The target is small ribosomal subunit protein uS9c from Euglena.

Target sequence: MKLNSIEVIGKRKSSIAKIILFLPKDGGGEILINGEKAFNYLQNNLRTLKVVCSPFELLNINNYKVHAYVKGGGLSGQADAIKLAISKSLSVFIEKEDKKKLKVNGFLTRNSLCKERRKYGLKKARKAPQFSKR

Starting minibinder sequence: SEEEEEEEEEDEKLKKKYVDEMEKLVEKAMKLKKKVEEEGDEEAKEEMEKSLRKFKKTLSKVAQLIDDDDDDENLDRATRIVRKFIKYFNQ

Structure prediction before any mutation:
């Protein structure tokens, strides 16, 4: 048995994406969403397509194939969920410098609205010397 | 909050647990592969395949826990183990 793929789930708002990332072999990097080519599924919206492709563009790689299965939310939220799942799946395969690029550019960060605990000022109030800021 | 600090610690412990398991599964599979190649042992082959399937599932669990908060030593370990797997098993 070979390690040919991994499966990761990404969530953004009400959108859930399960992606299967296929390791590079002999095929070019094609992204399918719910059985359709990504551009067609995303209704020919280049901005949304760029979001889905952005982890690959950031790292200048193009030989990973992705099958995405999405539900919930709108196409923008679904694209964000796919982007997160792709970024997480790539992170176990890529070099440390490329992992850093993903982290620095916010590709592994959940949207602030999806992380209510981190959205609460209590974390900053607890960590920060709150009384010194008054 | 304390609740979030405890959650982050739990996630790091989970990541380490899964990465430790990945390492054990790869080492076990490497030993079994040698036995399969030298003896044609069908039982060792099935046990090797089971270990590789579990490795794939465990790797997905590690990937699921990745975030942007830390310099993630466990993630770097996982990547090294994955490269070892690919070198030895993916031909």
């Amino acid at each position: 048995m070979k390690l040919n793929s991994i499966e990761v789930i990404g969530k953004r708002k009400s959108s859930i994406a399960k992606i299967i990332l296929f390791l590079p072999k002999d095929g070019g990097g094609e992204i399918l969403i719910n059985g359709e080519k990504a551009f067609n599924y995303l209704q020919n919206n280049l901005r949304t397509l760029k979001v889905v492709c952005s982890p690959f563009e950031l790292l200048n790689i193009n030989n990973y194939k992705v099958h995405a299965y999405v539900k919930g939310g709108g196409l923008s939220g679904q694209a964000d969920a796919i982007k997160l799942a792709i970024s997480k799946s790539l992170s176990v395969f890529i070099e440390k410098e490329d992992k850093k690029k993903l982290k620095v550019n916010g590709f592994l960060t959940r949207n602030s609205l999806c992380k209510e605990r981190r959205k609460y000022g209590l974390k900053k109030a607890r960590k920060a010397p709150q009384f010194s800021k008054r | 909050s304390e609740e979030e600090e405890e959650e982050e610690e739990e996630d790091e412990k989970l990541k380490k647990k899964y990465v430790d398991e990945m390492e054990k599964l790869v080492e076990k599979a490497m030993k079994l592969k040698k036995k399969v190649e030298e003896e044609g042992d069908e039982e060792a082959k099935e046990e090797m395949e089971k270990s590789l399937r579990k490795f794939k599932k465990t790797l997905s669990k590690v990937a699921q826990l990745i975030d942007d908060d830390d310099d993630d030593e466990n993630l770097d370990r996982a990547t090294r183990i994955v490269r070892k797997f690919i070198k030895y098993f993916n031909q």

Nothing here is measured: all structures and effects on binding are computed predictions.

Q: Binder K56, in helix 2, rests against target L3 and hydrogen-bonds to target S5. What does the substitution K56H do?

A: Computed binding holds level, so the starting design stays. Histidine still meets target L3 and bonds to the S5 backbone, apparently doing much the same job.

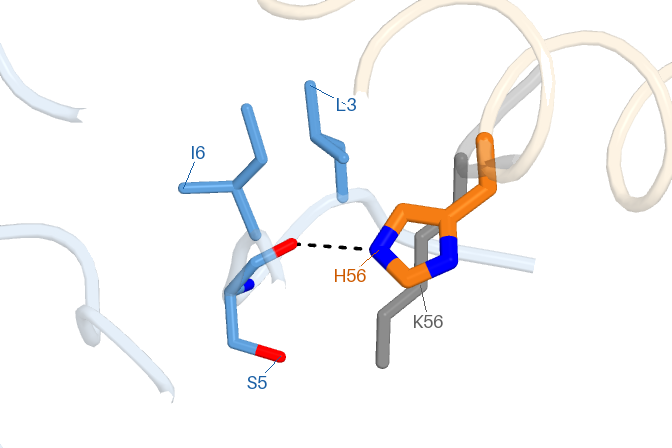
K56H, with the old side chain in gray, the new one in orange, and target L3, S5 and I6 in blue. Dashes in these pictures mark polar contacts in a single prediction; only those that persist from model to model count as bonds in the text.

Q: Binder R53 lies against target M1, D69 grazes target R118, and F89 brushes target M1 and K2. How do R53K, D69H and F89K fare together?

A: The candidate underperforms in silico and is dropped. K53 has no lasting contact, H69 only skims target K103, and K89 settles against target K2. Binder N90 loses target K2 and L3, including a hydrogen bond to the L3 backbone, which may account for the decline.

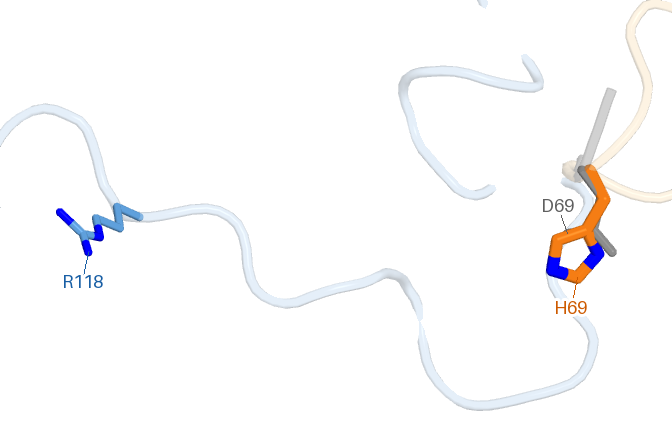
D69H, shown with target R118.

Q: Binder L52 touches target M1, and I66, in a loop, sits against target S91 and L108. What follows from L52Q with I66V?

A: The pair is predicted to improve binding and gives the best design so far. Q52 stays on target M1 and adds a hydrogen bond to its backbone, which a leucine side chain cannot make. The smaller V66 keeps target S91 and L108 and gains K88. Either change could be responsible.

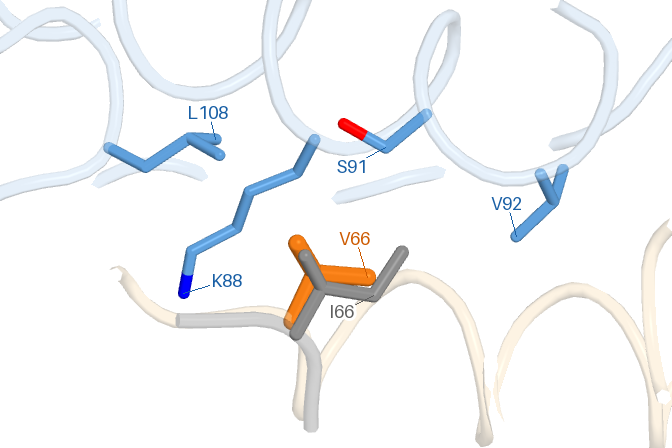
I66V among target K88, S91, V92 and L108.

Q: In binder helix 3, L75 nestles against target S91, V92 and K99, and V82 against target F93. What about L75F with V82Q?

A: Computed binding goes down, and neither is kept. F75 only grazes target K99, and binder T79 loses its hold on target V92. Q82 bonds to that V92 backbone and retains target F93. The ring may fit poorly, or a polar amide may be costly beside a hydrophobic patch.

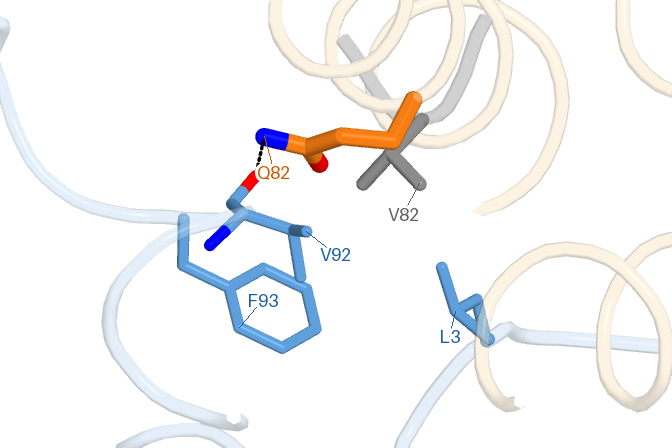
V82Q beside target L3, V92 and F93.

Q: Binder K56 meets target L3 and S5, S60 bonds to the backbone of target E7, and D68 leans on target L108. Where do K56H, S60N and D68E lead?

A: The prediction is a tie, so the best design so far stands. H56 touches target M1 and L3, N60 preserves the bond to target E7, and E68 bonds to target T109. These polar replacements seem to offer contacts of similar worth.

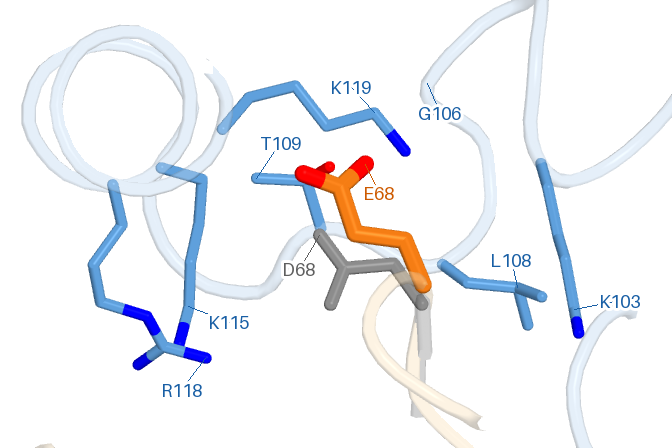
D68E with nearby target residues including K103, L108 and T109.

Q: Binder E27 has no regular partner on the target, while K or R can supply a positive charge at position 83, where R83 forms a salt bridge with target E95. What happens with E27N and R83K?

A: Predicted binding is about the same, and the pair is set aside. N27 stays out of the interface and K83 maintains the bridge, suggesting that either basic side chain serves.

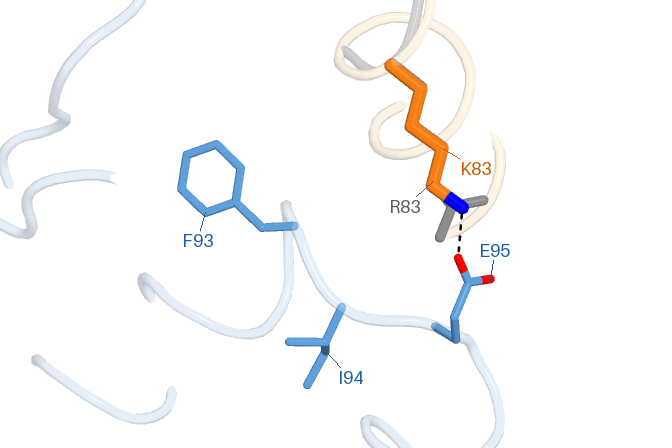
R83K near target F93, I94 and E95.

Q: Binder E6 and E8 lack lasting target contacts, and D68 touches target L108. How does a candidate with E6A, E8I and D68E compare?

A: It runs even in silico and is not adopted. A6 remains free, I8 reaches target R118, and E68 lies against target K103 and K115. The new contacts bring no evident net gain.

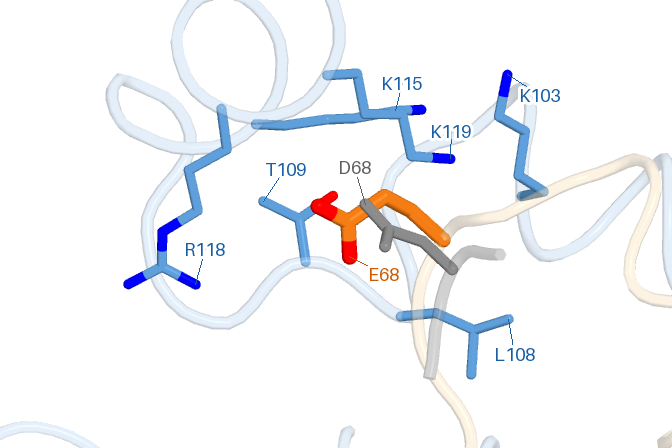
D68E amid target K103, L108, T109, K115, R118 and K119.

Q: The binder's C-terminal Q91 just brushes target K2. What is the effect of Q91S?

A: Computed binding hardly moves, so Q91 stays. Serine has no steady partner, binder R53 leaves target M1, and binder N90 no longer presses against target L3. Those contacts appear to count for little.

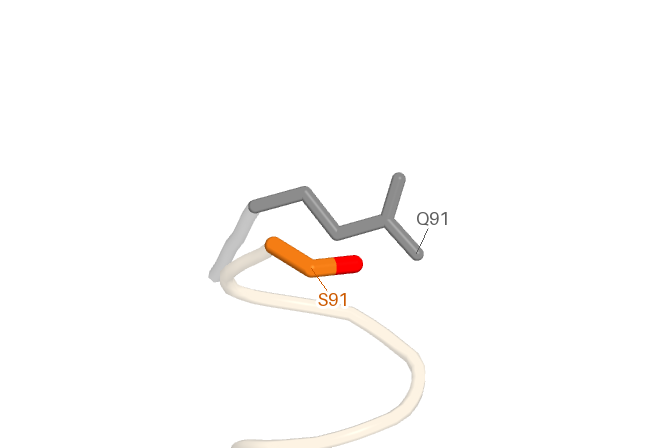
Q91S, with no target residue close enough to draw.

Q: Binder K56 still contacts target L3 and S5. What does K56H do alone, with Q52 and V66 now in place?

A: The candidate draws level in the prediction, and lysine is retained. H56 lies against target M1 and L3 without the S5 hydrogen bond, so that bond looks replaceable.

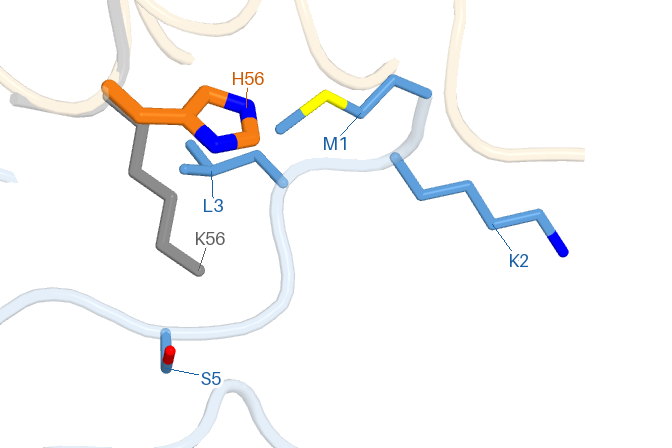
K56H alongside target M1, K2, L3 and S5.

Q: Binder E4 has no steady contact at this stage, while L59 sits among target L3, I6, V92 and F93. What comes of E4L with L59M?

A: Predicted binding is essentially unchanged, and neither is carried forward. L4 finds no partner, and M59 meets the same hydrophobic residues. Flexible, nonpolar methionine plausibly fills the space much as leucine does.

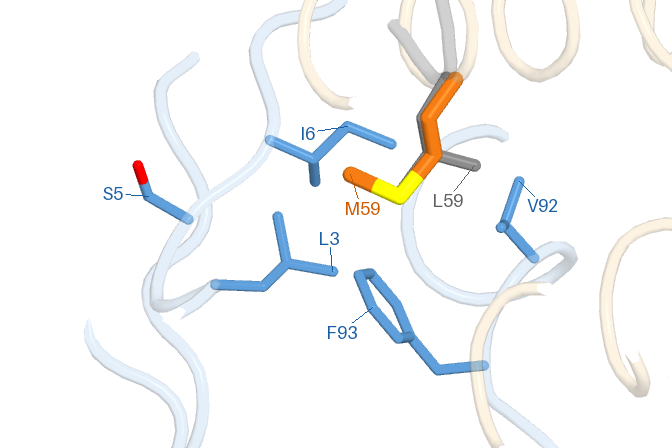
L59M among target L3, S5, I6, V92 and F93.

Q: Binder E7 makes no lasting contact, A63 lightly touches target I6, V8, K88, S89 and V92, and the D69 backbone bonds to target K103. What do E7Q, A63E and D69L do?

A: This candidate comes out far behind in the prediction and is discarded. Q7 stays free and L69 keeps the backbone bond, but E63 presses into target I6, V8, S89 and V92, and binder L59 loses target L3. Burying a larger, charged group in a mostly nonpolar space is the likeliest cause, although A63E is not tested alone.

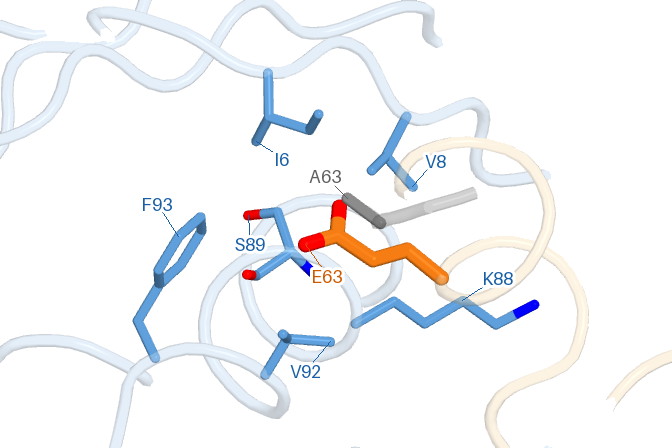
A63E surrounded by target I6, V8, K88, S89, V92 and F93.

Q: Binder E8 and D11, in helix 1, have no steady target partners, and R83 pairs with target E95. How do E8I, D11E and R83K perform?

A: Computed binding goes up, and all three enter the best design so far. I8 skims target R110 and K119, E11 forms a salt bridge with target R110, and K83 keeps its bridge. E8I and R83K each appear in earlier ties, which points to glutamate's longer reach at position 11 without isolating it.

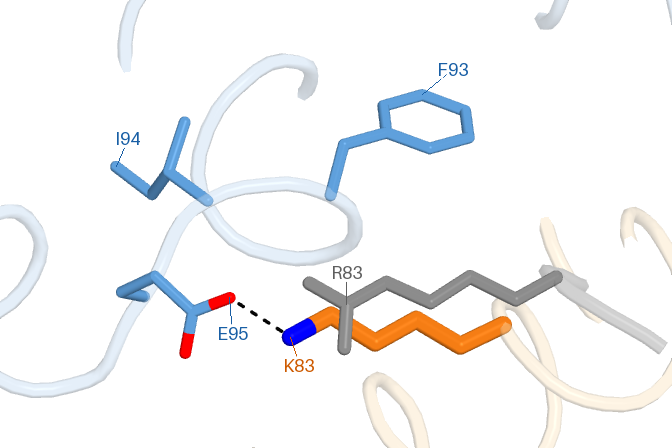
R83K shown with target F93, I94 and E95.

Q: Binder F89 makes only glancing contact with target M1 and K2. What does F89V change?

A: In silico the two designs perform alike, so F89 remains. V89 has no lasting contact. Elsewhere, binder E12 and D67 gain salt bridges to target R126 and R110, respectively, while binder Q52 and K56 ease away from target M1. These shifts may offset each other.

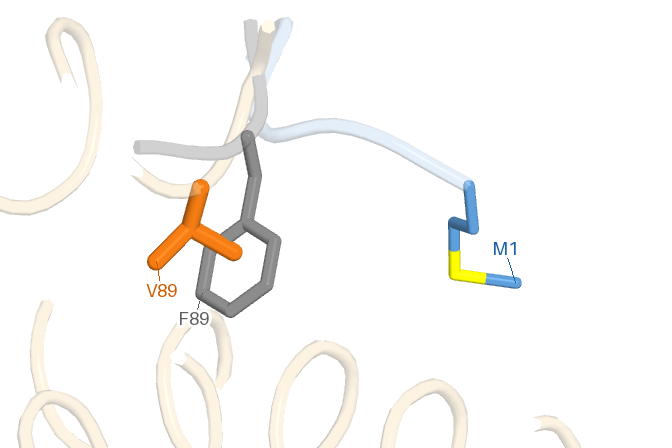
F89V near target M1.

Q: Binder Q64 lies against target I9 and bonds to its backbone, while its own backbone bonds to target K88. Binder N90 touches target K2 and L3 and bonds to the L3 backbone. What about Q64H with N90T?

A: The pair is predicted to impair binding and is rejected. H64 keeps target I9 and K88, and T90 keeps target K2, but the bonds to the I9 and L3 backbones disappear. The original amides probably have the reach and geometry those bonds need; which loss matters more is unresolved.

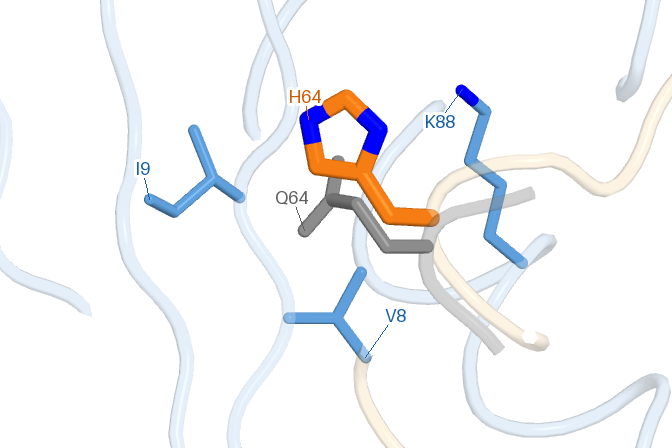
Q64H beside target V8, I9 and K88.

Q: Binder K56 contacts target M1, L3 and S5, D71 grazes target K123, and L75 rests on target S91, V92 and K99. How do K56R, D71P and L75A turn out?

A: Computed binding stays about level, and none is kept. R56 touches target L3, P71 has no steady partner, and A75 merely brushes target K99. The contacts do not explain why these losses cost so little, but the result suggests that losing leucine's contacts is not the whole reason for the earlier decline with L75F and V82Q.

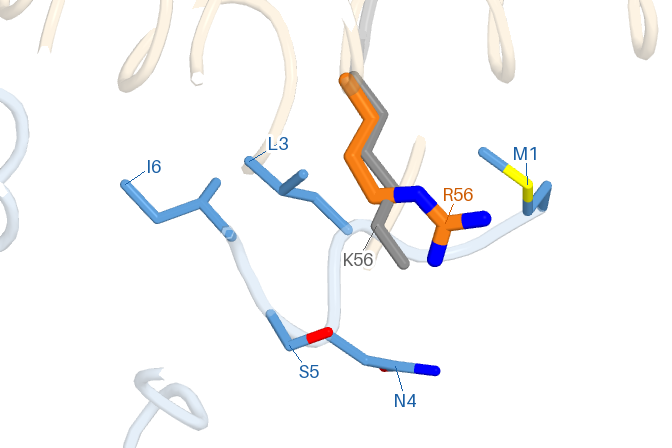
K56R with target M1, L3, N4, S5 and I6.

Q: Binder D67, in the loop after helix 2, forms a salt bridge with target K119. What results from D67W?

A: The candidate outperforms in silico and becomes the best design so far. The binder shifts, and W67 lies against target L84, K88, T109 and R110. Binder I8 settles onto target R110, and binder D68 gains a backbone-to-backbone bond with target L108. The broad ring probably gains more by covering leucine and the nonpolar stems of lysine and arginine than the salt bridge supplied.

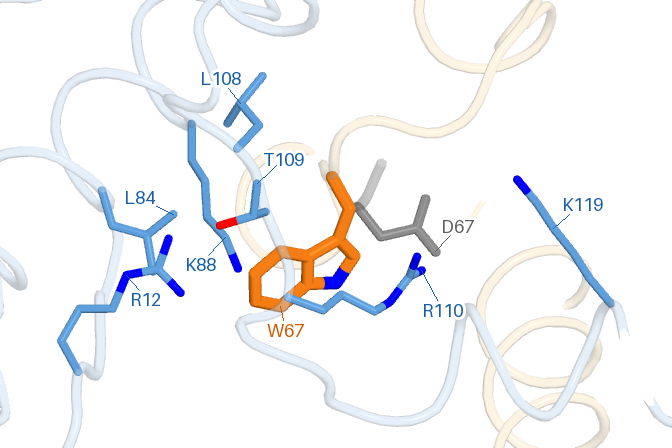
D67W with target residues including L84, K88, T109, R110 and K119.

Q: Binder E11 pairs with target R110, K56 meets target L3 and S5, and V66 sits against target S91 and L108. What do E11Q, K56N and V66M bring?

A: They come out behind in the prediction and are left out. Q11 makes a hydrogen bond in place of the salt bridge, N56 keeps target L3 but loses S5, and M66 only skims target K88, S91 and L108. Since other candidates lose the S5 bond without penalty, the missing charge at 11 or the looser fit at 66 seems more likely responsible.

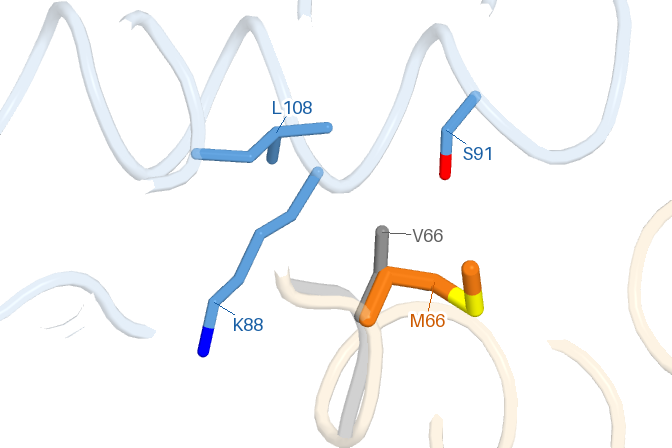
V66M next to target K88, S91 and L108.

The best design overall carries E8I, D11E, L52Q, I66V, D67W and R83K. It comes out far ahead of the start in the prediction, and its interface is modelled with confidence.

Final sequence: SEEEEEEIEEEEKLKKKYVDEMEKLVEKAMKLKKKVEEEGDEEAKEEMEKSQRKFKKTLSKVAQLVWDDDDDENLDRATRIVKKFIKYFNQ

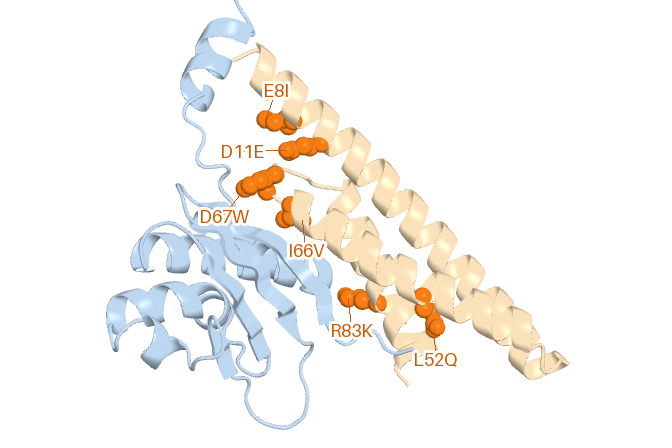
The final complex, with the target in pale blue, the binder in pale orange, and side chains that differ from the start as orange spheres.

The predictions favor a binder that covers target L3, I6, V92 and F93 with nonpolar side chains, here L59, V82 and F85, with methionine also tolerated at 59. In the binder's loop they favor tryptophan at 67, the only substitution to improve computed binding on its own, beside a compact valine at 66. Around these, binder amides Q52, Q64 and N90 bond to the target backbone at M1, I9 and L3, while binder E11 pairs with target R110 and a basic residue at 83 with target E95.

Binder position 56 accepts lysine, histidine or arginine, and 75 tolerates alanine in the one combination tried. Judging from grouped substitutions, the predictions argue most strongly against replacing the small A63 with a charged side chain. They also discourage giving up the backbone-binding amides at 64 and 90, combining an aromatic ring at 75 with a polar residue at 82, and removing the charge at 11 while lengthening the side chain at 66.